User: My target is KmtR, an HTH-type transcriptional regulator from Thiomonas sp., and my binder is a nanobody.

Target sequence: MVAEETIELLRAMANRRRLILLSLLLDGEHNVSALQALSGHTQACVSQHLAVMRKARLVAAQRRGHSVVYRLQPQVAGAVRELLGACLAPT

Starting nanobody: QVQLVESGGGLVRTGGSLRLSCAASGSGSRLLLTKWYRQAPGLQREWIATIYVFGPTKYASSVEGRFTGSRENEETVYLYLNNLEPEDTAVYYCEVEIIRRGETYWGQGTQVTVSS

Computed backbone of the complex, before any changes:
Amino acid sequence: MVAEETIELLRAMANRRRLILLSLLLDGEHNVSALQALSGHTQACVSQHLAVMRKARLVAAQRRGHSVVYRLQPQVAGAVRELLGACLAPT
Amino acid sequence: QVQLVESGGGLVRTGGSLRLSCAASGSGSRLLLTKWYRQAPGLQREWIATIYVFGPTKYASSVEGRFTGSRENEETVYLYLNNLEPEDTAVYYCEVEIIRRGETYWGQGTQVTVSS
């Protein structure tokens, strides 16, 4: 039986822009401004996709002083790495 | 077992170019997060670029506009060094994260020497 949580994770990963953000987050935590600068997408677009990934428990928001940073949830980081790696392999 | 090899270094004149490569071998080797560093004699190791699975390469300000990182395939990334200056003389290293639960690996380094 595939848990509903697993389905929600896969749905949240199935998006080009979210895969880019997940790839950037392999490097550690980033705030929205850094993700905007690195990805080249608008702050609104980045924030919208972070919200989707946070709801699906792919990422977590953490307070760092006066700002909020995002990072991969530790319990899914391995699965994210496997998916991103699979995206590199030719069929 | 995974083996990581940097190559492409050498002696070049000021203004010249080189292509460095970072390649992994071994079953299931896929380069996820790849970072380039350099170390000149007597100095601290300096981060210069991060190549992501997806998304643009991030550069240190000292090399931005002159160096370009790219992914050739799942096992190999390149760092193109353009408009080289004597202060770019260093041993260049790649540090890679490979698909094995976030383990990182370093190569032996490749020497870049820029003459006037």

How does it sit?

Advisor: All structures and binding effects here are computer predictions, not laboratory measurements. Numbering runs sequentially along each chain, without an antibody scheme.

The nanobody covers a mostly helical surface. In CDR2, Val53 and Phe54 rest against a hydrophobic patch formed by target Leu19, Ile20, Leu84, Cys87 and Leu88. Binder Tyr52 and Lys35 engage target Asp27, CDR1's Arg30 reaches target Gly85, and CDR3's Glu97 pairs with target Arg81. Each variant is compared with the parent sequence, the best design so far.

User: What does the replacement Pro56 to Leu do in CDR2?

Advisor: The proline lies against target Leu38. The change is predicted to be neutral, so the parent stays. Leucine meets target Leu24 instead, and Lys35 loses its salt bridge to Asp27; gains and losses may cancel.

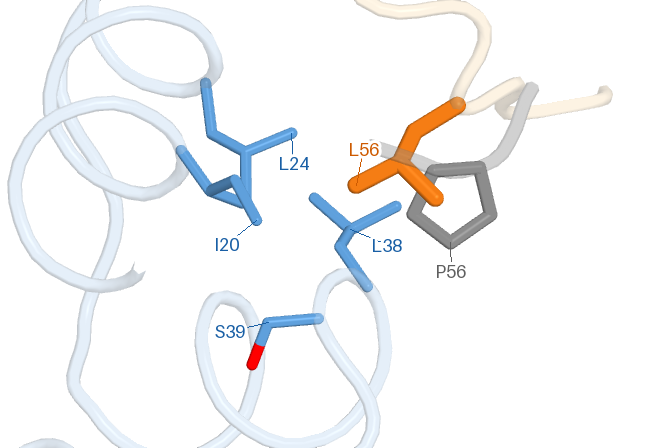
Pro56 to Leu near target Ile20, Leu24, Leu38 and Ser39, with the old side chain gray, the new one orange and target residues blue. Only one of the repeated predictions is pictured each time, with dashes for its possible hydrogen bonds; some don't hold up in repeat predictions, and the text doesn't count them.

User: And Leu31 to Val with Tyr52 to Phe?

Advisor: Leu31, in CDR1, grazes target Leu88, while Tyr52 touches target Leu24 and hydrogen-bonds to Asp27. This variant scores far below the parent and has no reliable pose. Losing the tyrosine hydroxyl could matter, but the two effects cannot be separated.

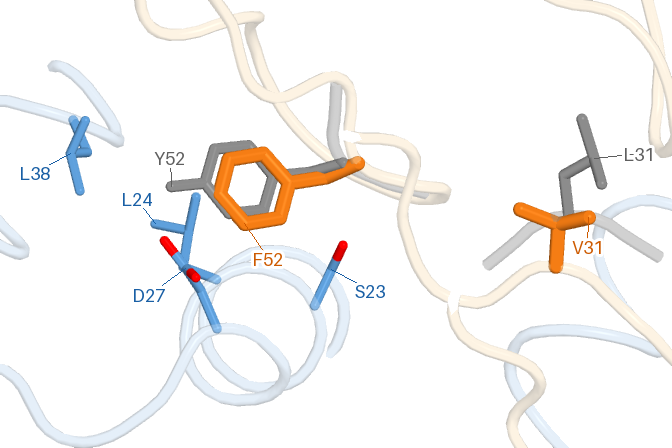
Leu31 to Val and Tyr52 to Phe, overlaid on the earlier pose, with target Ser23, Leu24, Asp27 and Leu38.

User: What about Ile99 to Val in CDR3?

Advisor: Ile99 contacts target Glu82 and Gly85. The replacement is predicted to be beneficial and enters the parent sequence. Valine keeps only Glu82, while binder Leu32 gains target Leu84 and Tyr52 gains target Ser23. The shorter side chain may let neighboring loops settle differently.

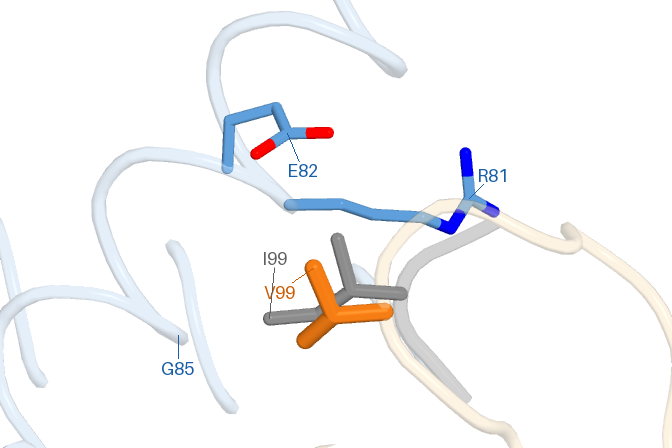
Ile99 to Val beside target Arg81, Glu82 and Gly85.

User: How does Leu31 to Trp fare?

Advisor: Leu31 only brushes target Leu88. Predicted affinity is much lower with tryptophan. It scarcely reaches Leu88 either, and Val53 loses target Leu84, so its bulk may disturb the loops indirectly.

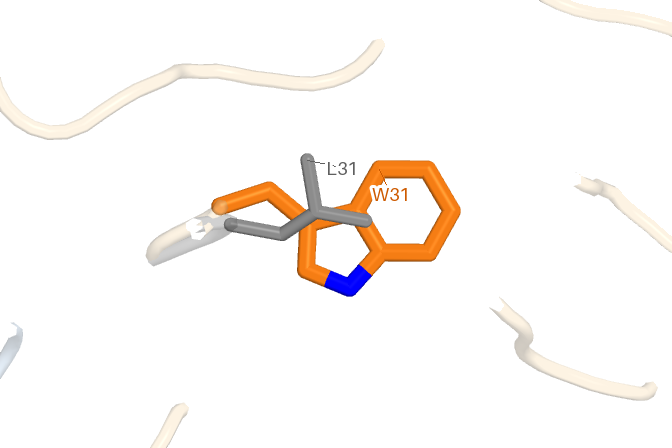
Leu31 to Trp, with no target residue near enough to draw.

User: And Lys35 to Arg in CDR1?

Advisor: Lys35 forms a salt bridge with target Asp27. The variant scores level with the parent and is not kept. Arginine makes the same bridge, suggesting either positive side chain serves.

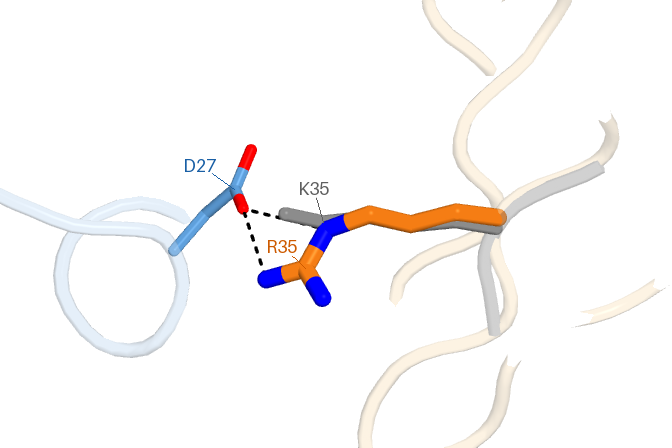
Lys35 to Arg beside target Asp27.

User: What about Arg30 to Asn with Val53 to Leu?

Advisor: Arg30 hydrogen-bonds to the backbone of target Gly85, and Val53 nestles against target Leu84 and Leu88. The pair is predicted to be strongly deleterious, with no dependable pose. Asparagine may lack the reach, or leucine may fit poorly.

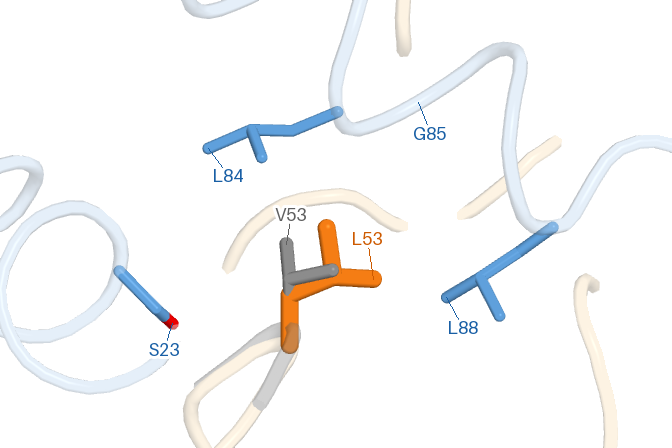
Val53 to Leu among target Ser23, Leu84, Gly85 and Leu88.

User: What happens with Phe54 to Tyr?

Advisor: Phe54 sits among target Leu19, Ile20, Leu84 and Cys87. Tyrosine scores below the parent. It adds contact with target Ser23 but loses Cys87, and neighboring Val53 loses Leu84. A hydroxyl probably suits this nonpolar patch poorly.

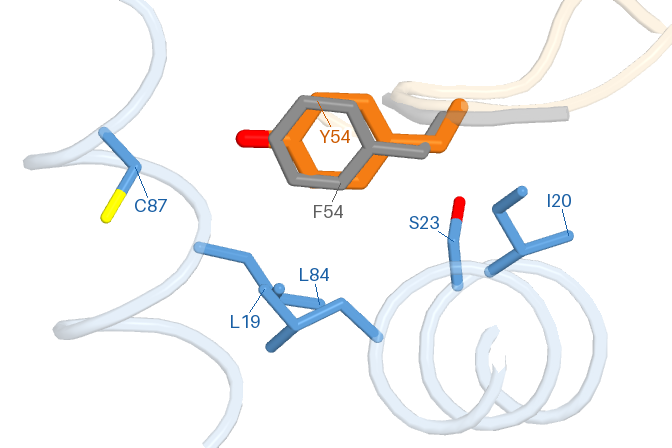
Phe54 to Tyr with target Leu19, Ile20, Ser23, Leu84 and Cys87.

User: And Thr50 to Asn with Val53 to Tyr?

Advisor: Thr50, in CDR2, just reaches target Asp27, while Val53 meets target Leu84 and Leu88. Predicted affinity is far lower, and no convincing pose emerges. Tyrosine may crowd the leucines, though the asparagine could contribute too.

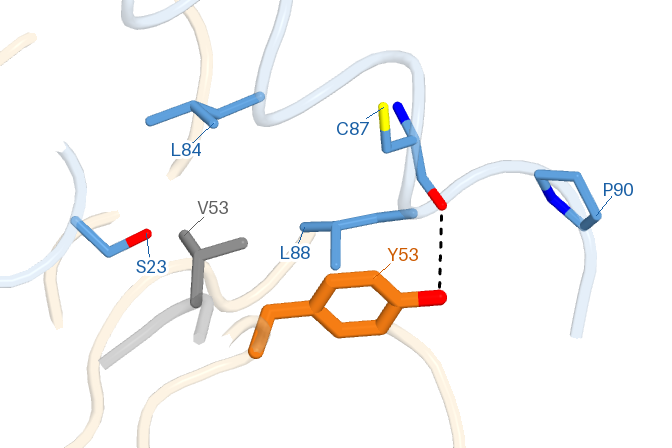
Val53 to Tyr with target Ser23, Leu84, Cys87, Leu88 and Pro90.

User: How about Arg30 to Leu with Leu33 to Ala?

Advisor: Arg30 bonds to target Gly85, and its CDR1 neighbor Leu33 leans on target Leu26 and Asp27. The variant scores far below the parent, its placement uncertain. Leucine's side chain cannot hydrogen-bond and alanine offers less surface; either could be costly.

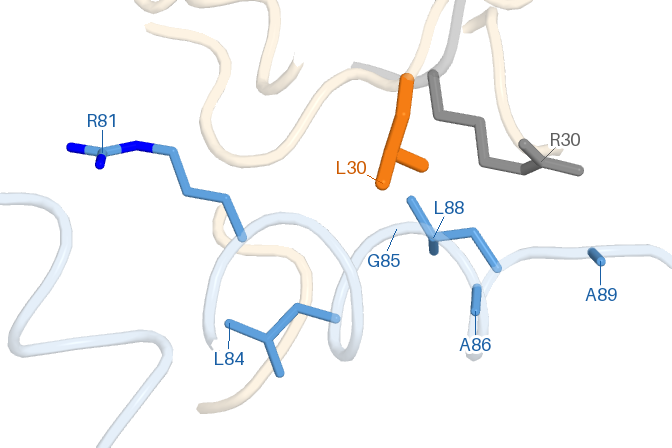
Arg30 to Leu, overlaid on the earlier pose, near target Arg81, Leu84, Gly85 and Leu88.

User: What about Leu32 to Tyr with Gly55 to Asn?

Advisor: Leu32 contacts target Leu26, Arg81 and Leu84, whereas Gly55 in CDR2 skims target Ile20. Together the replacements are predicted to be highly deleterious, without a trustworthy pose. Tyrosine might be too large, or the loop might need glycine's flexibility.

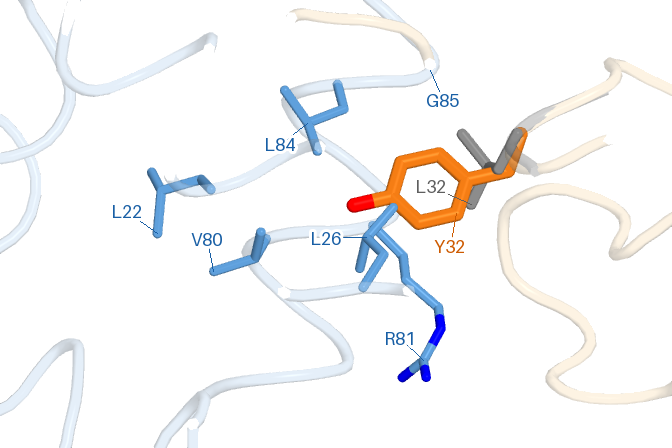
Leu32 to Tyr, overlaid on the earlier pose, near target Leu26, Arg81 and Leu84.

User: And Phe54 to Leu with Pro56 to Asp?

Advisor: Phe54 occupies the hydrophobic patch, and Pro56 touches target Leu38. Predicted affinity is lower. Leu54 loses target Cys87 and the backbone hydrogen bond to Ser23, while Asp56 meets target Leu24. Thinner packing or a charge beside leucine could explain it.

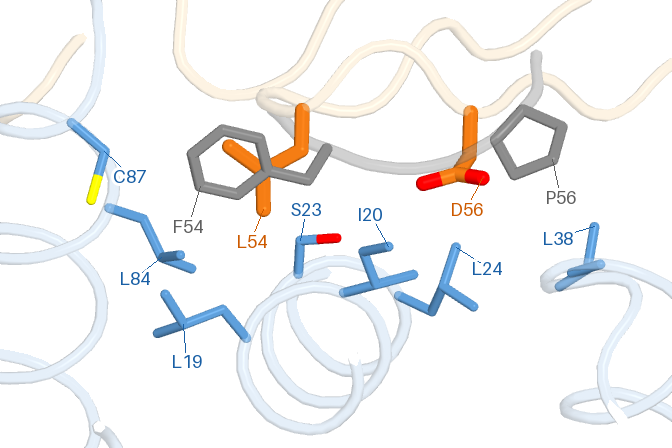
Phe54 to Leu and Pro56 to Asp, with target Leu19, Ile20, Ser23, Leu24, Leu38, Leu84 and Cys87.

User: What does Arg100 to Gln do in CDR3?

Advisor: In the current parent, Arg100 forms a salt bridge with target Glu82. The replacement is predicted to be neutral, leaving the parent unchanged. Glutamine makes no lasting target contact, so that bridge apparently contributes little.

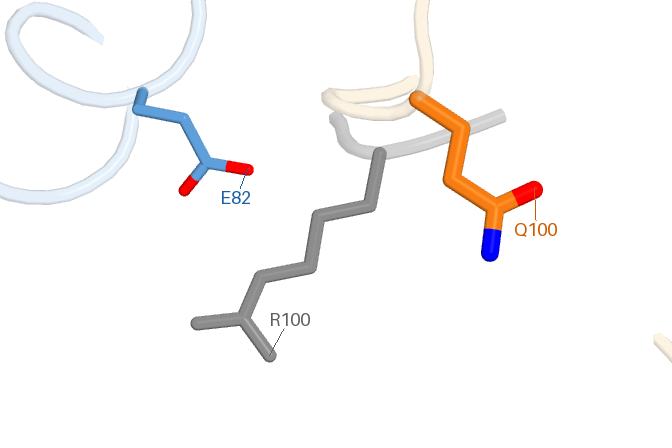
Arg100 to Gln near target Glu82.

User: And Val53 to Leu by itself?

Advisor: Valine sits against target Leu84 and Leu88. Leucine scores far below the parent. It still touches both, but binder Leu32 loses Leu84 and Arg30 no longer lies against target Gly85. The longer side chain may displace CDR1, and could alone account for the earlier result with Arg30 to Asn.

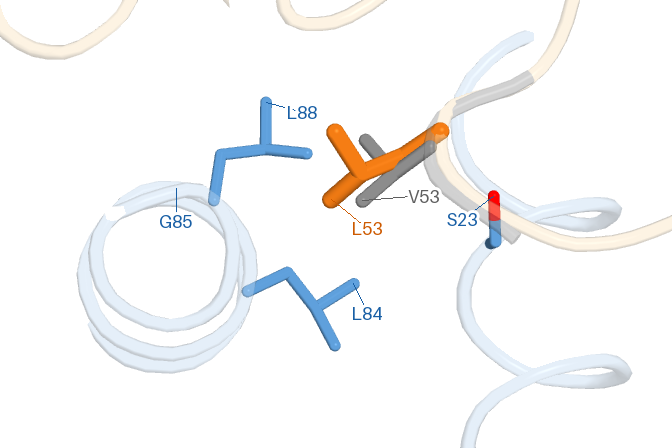
Val53 to Leu with target Ser23, Leu84, Gly85 and Leu88.

User: What about Arg30 to Leu with Phe54 to Met?

Advisor: Arg30 bonds to target Gly85, and Phe54 spans the hydrophobic patch. The combination is predicted to be deleterious. Leu30 hardly reaches Gly85, and Met54 keeps target Leu19 and Ile20 but loses Leu84 and Cys87. Both losses plausibly matter.

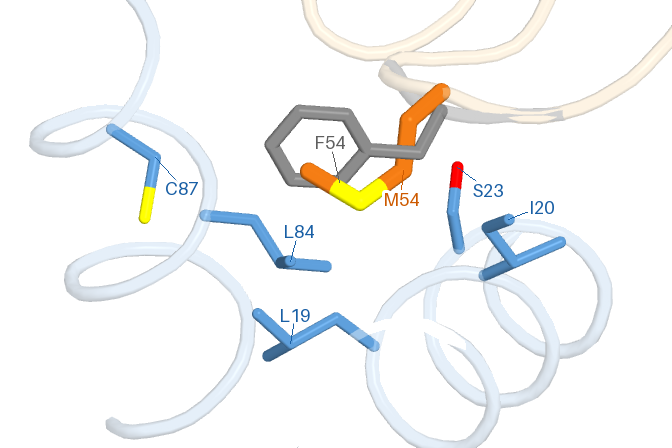
Phe54 to Met with target Leu19, Ile20, Ser23, Leu84 and Cys87.

User: How does Ser29 to Ala with Pro56 to Gln fare?

Advisor: Ser29, in CDR1, has no stable target contact, and Pro56 rests on target Leu38. This variant scores far above the parent and takes its place. Ala29 stays clear of the target, Gln56 meets Leu24, Tyr52 picks up Leu38, and Val53 and Phe54 both press against target Ser23. Lys35's bridge to Asp27 goes. CDR2 may be better seated, but leucine and aspartate at 56 also reached Leu24, so that contact alone cannot explain the gain, and neither replacement can be credited separately.

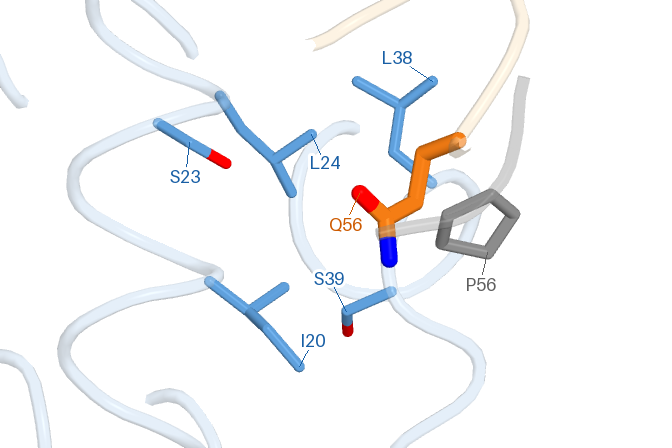
Pro56 to Gln with target Ile20, Ser23, Leu24, Leu38 and Ser39.

User: And Leu31 to Tyr with Val53 to Phe?

Advisor: Leu31 grazes target Leu88, and Val53 now touches target Ser23 and Leu88. Predicted affinity is lower. Tyr31 has no steady contact, Phe53 trades Ser23 for target Leu84, and Phe54 loses target Cys87. Added bulk at either position may shift the fit.

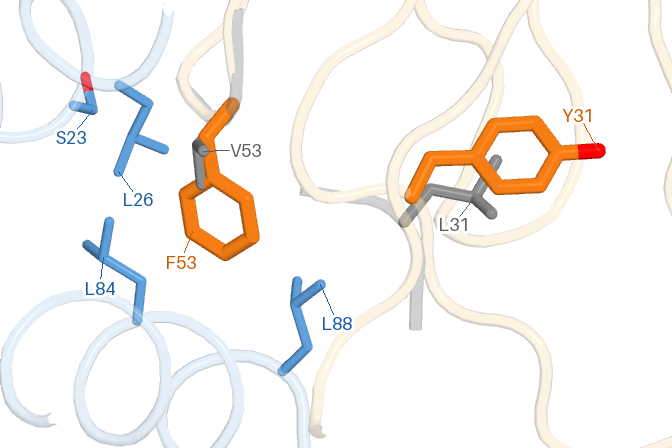
Leu31 to Tyr and Val53 to Phe, with target Ser23, Leu26, Leu84 and Leu88.

User: What about Leu31 to Phe with Val53 to Asn?

Advisor: Again, Leu31 brushes target Leu88, and Val53 meets Ser23 and Leu88. The variant scores below the parent. Phe31 finds no lasting partner, while Asn53 gives up valine's packing for a hydrogen bond to the target Leu84 backbone. That may be a poor exchange, though its effect is not isolated.

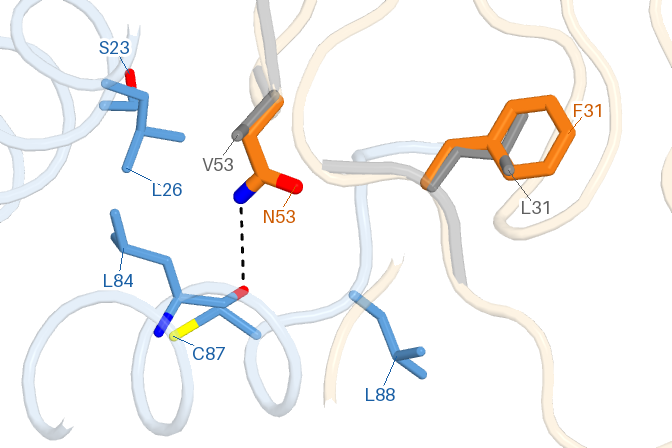
Leu31 to Phe and Val53 to Asn, with target Ser23, Leu26, Leu84, Cys87 and Leu88.

User: Which design comes out best?

Advisor: The one carrying Ser29 to Ala, Pro56 to Gln and Ile99 to Val. It scores far above the start, with moderate confidence in its predicted interface.

Final nanobody: QVQLVESGGGLVRTGGSLRLSCAASGSGARLLLTKWYRQAPGLQREWIATIYVFGQTKYASSVEGRFTGSRENEETVYLYLNNLEPEDTAVYYCEVEIVRRGETYWGQGTQVTVSS

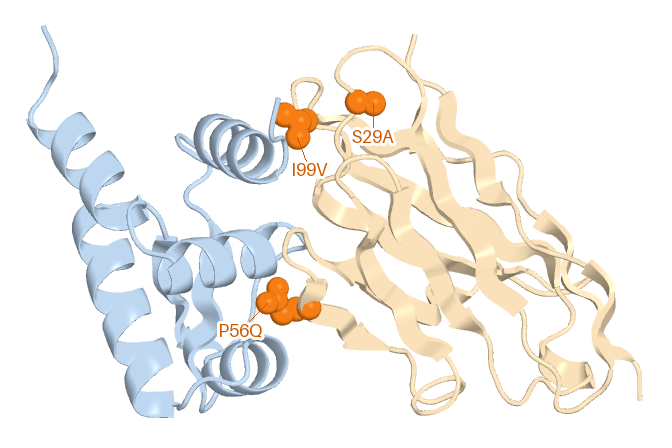
The final complex, with the target pale blue, the binder pale orange and side chains that differ from the start as orange spheres.

User: So what does this target want from a binder?

Advisor: The predictions favor a closely fitted hydrophobic center: Phe54 against target Leu19, Ile20, Leu84 and Cys87, with compact Val53 beside target Ser23 and Leu88. Around it, the best design keeps nonpolar Leu32 and Leu33 on target Leu26, and polar links from Tyr52 and Lys58 to target Asp27, Glu97 to target Arg81, and Arg30 to the target Gly85 backbone. These surrounding residues were changed only in pairs or not at all, so their individual importance is less certain.

The predictions also favor the smaller valine at 99, and Gln56 together with Ala29, while the salt bridges from Lys35 and Arg100 look dispensable. They argue against larger or polar side chains at 53, tyrosine or nonaromatic residues at 54, and bulky rings at 31, most clearly tryptophan.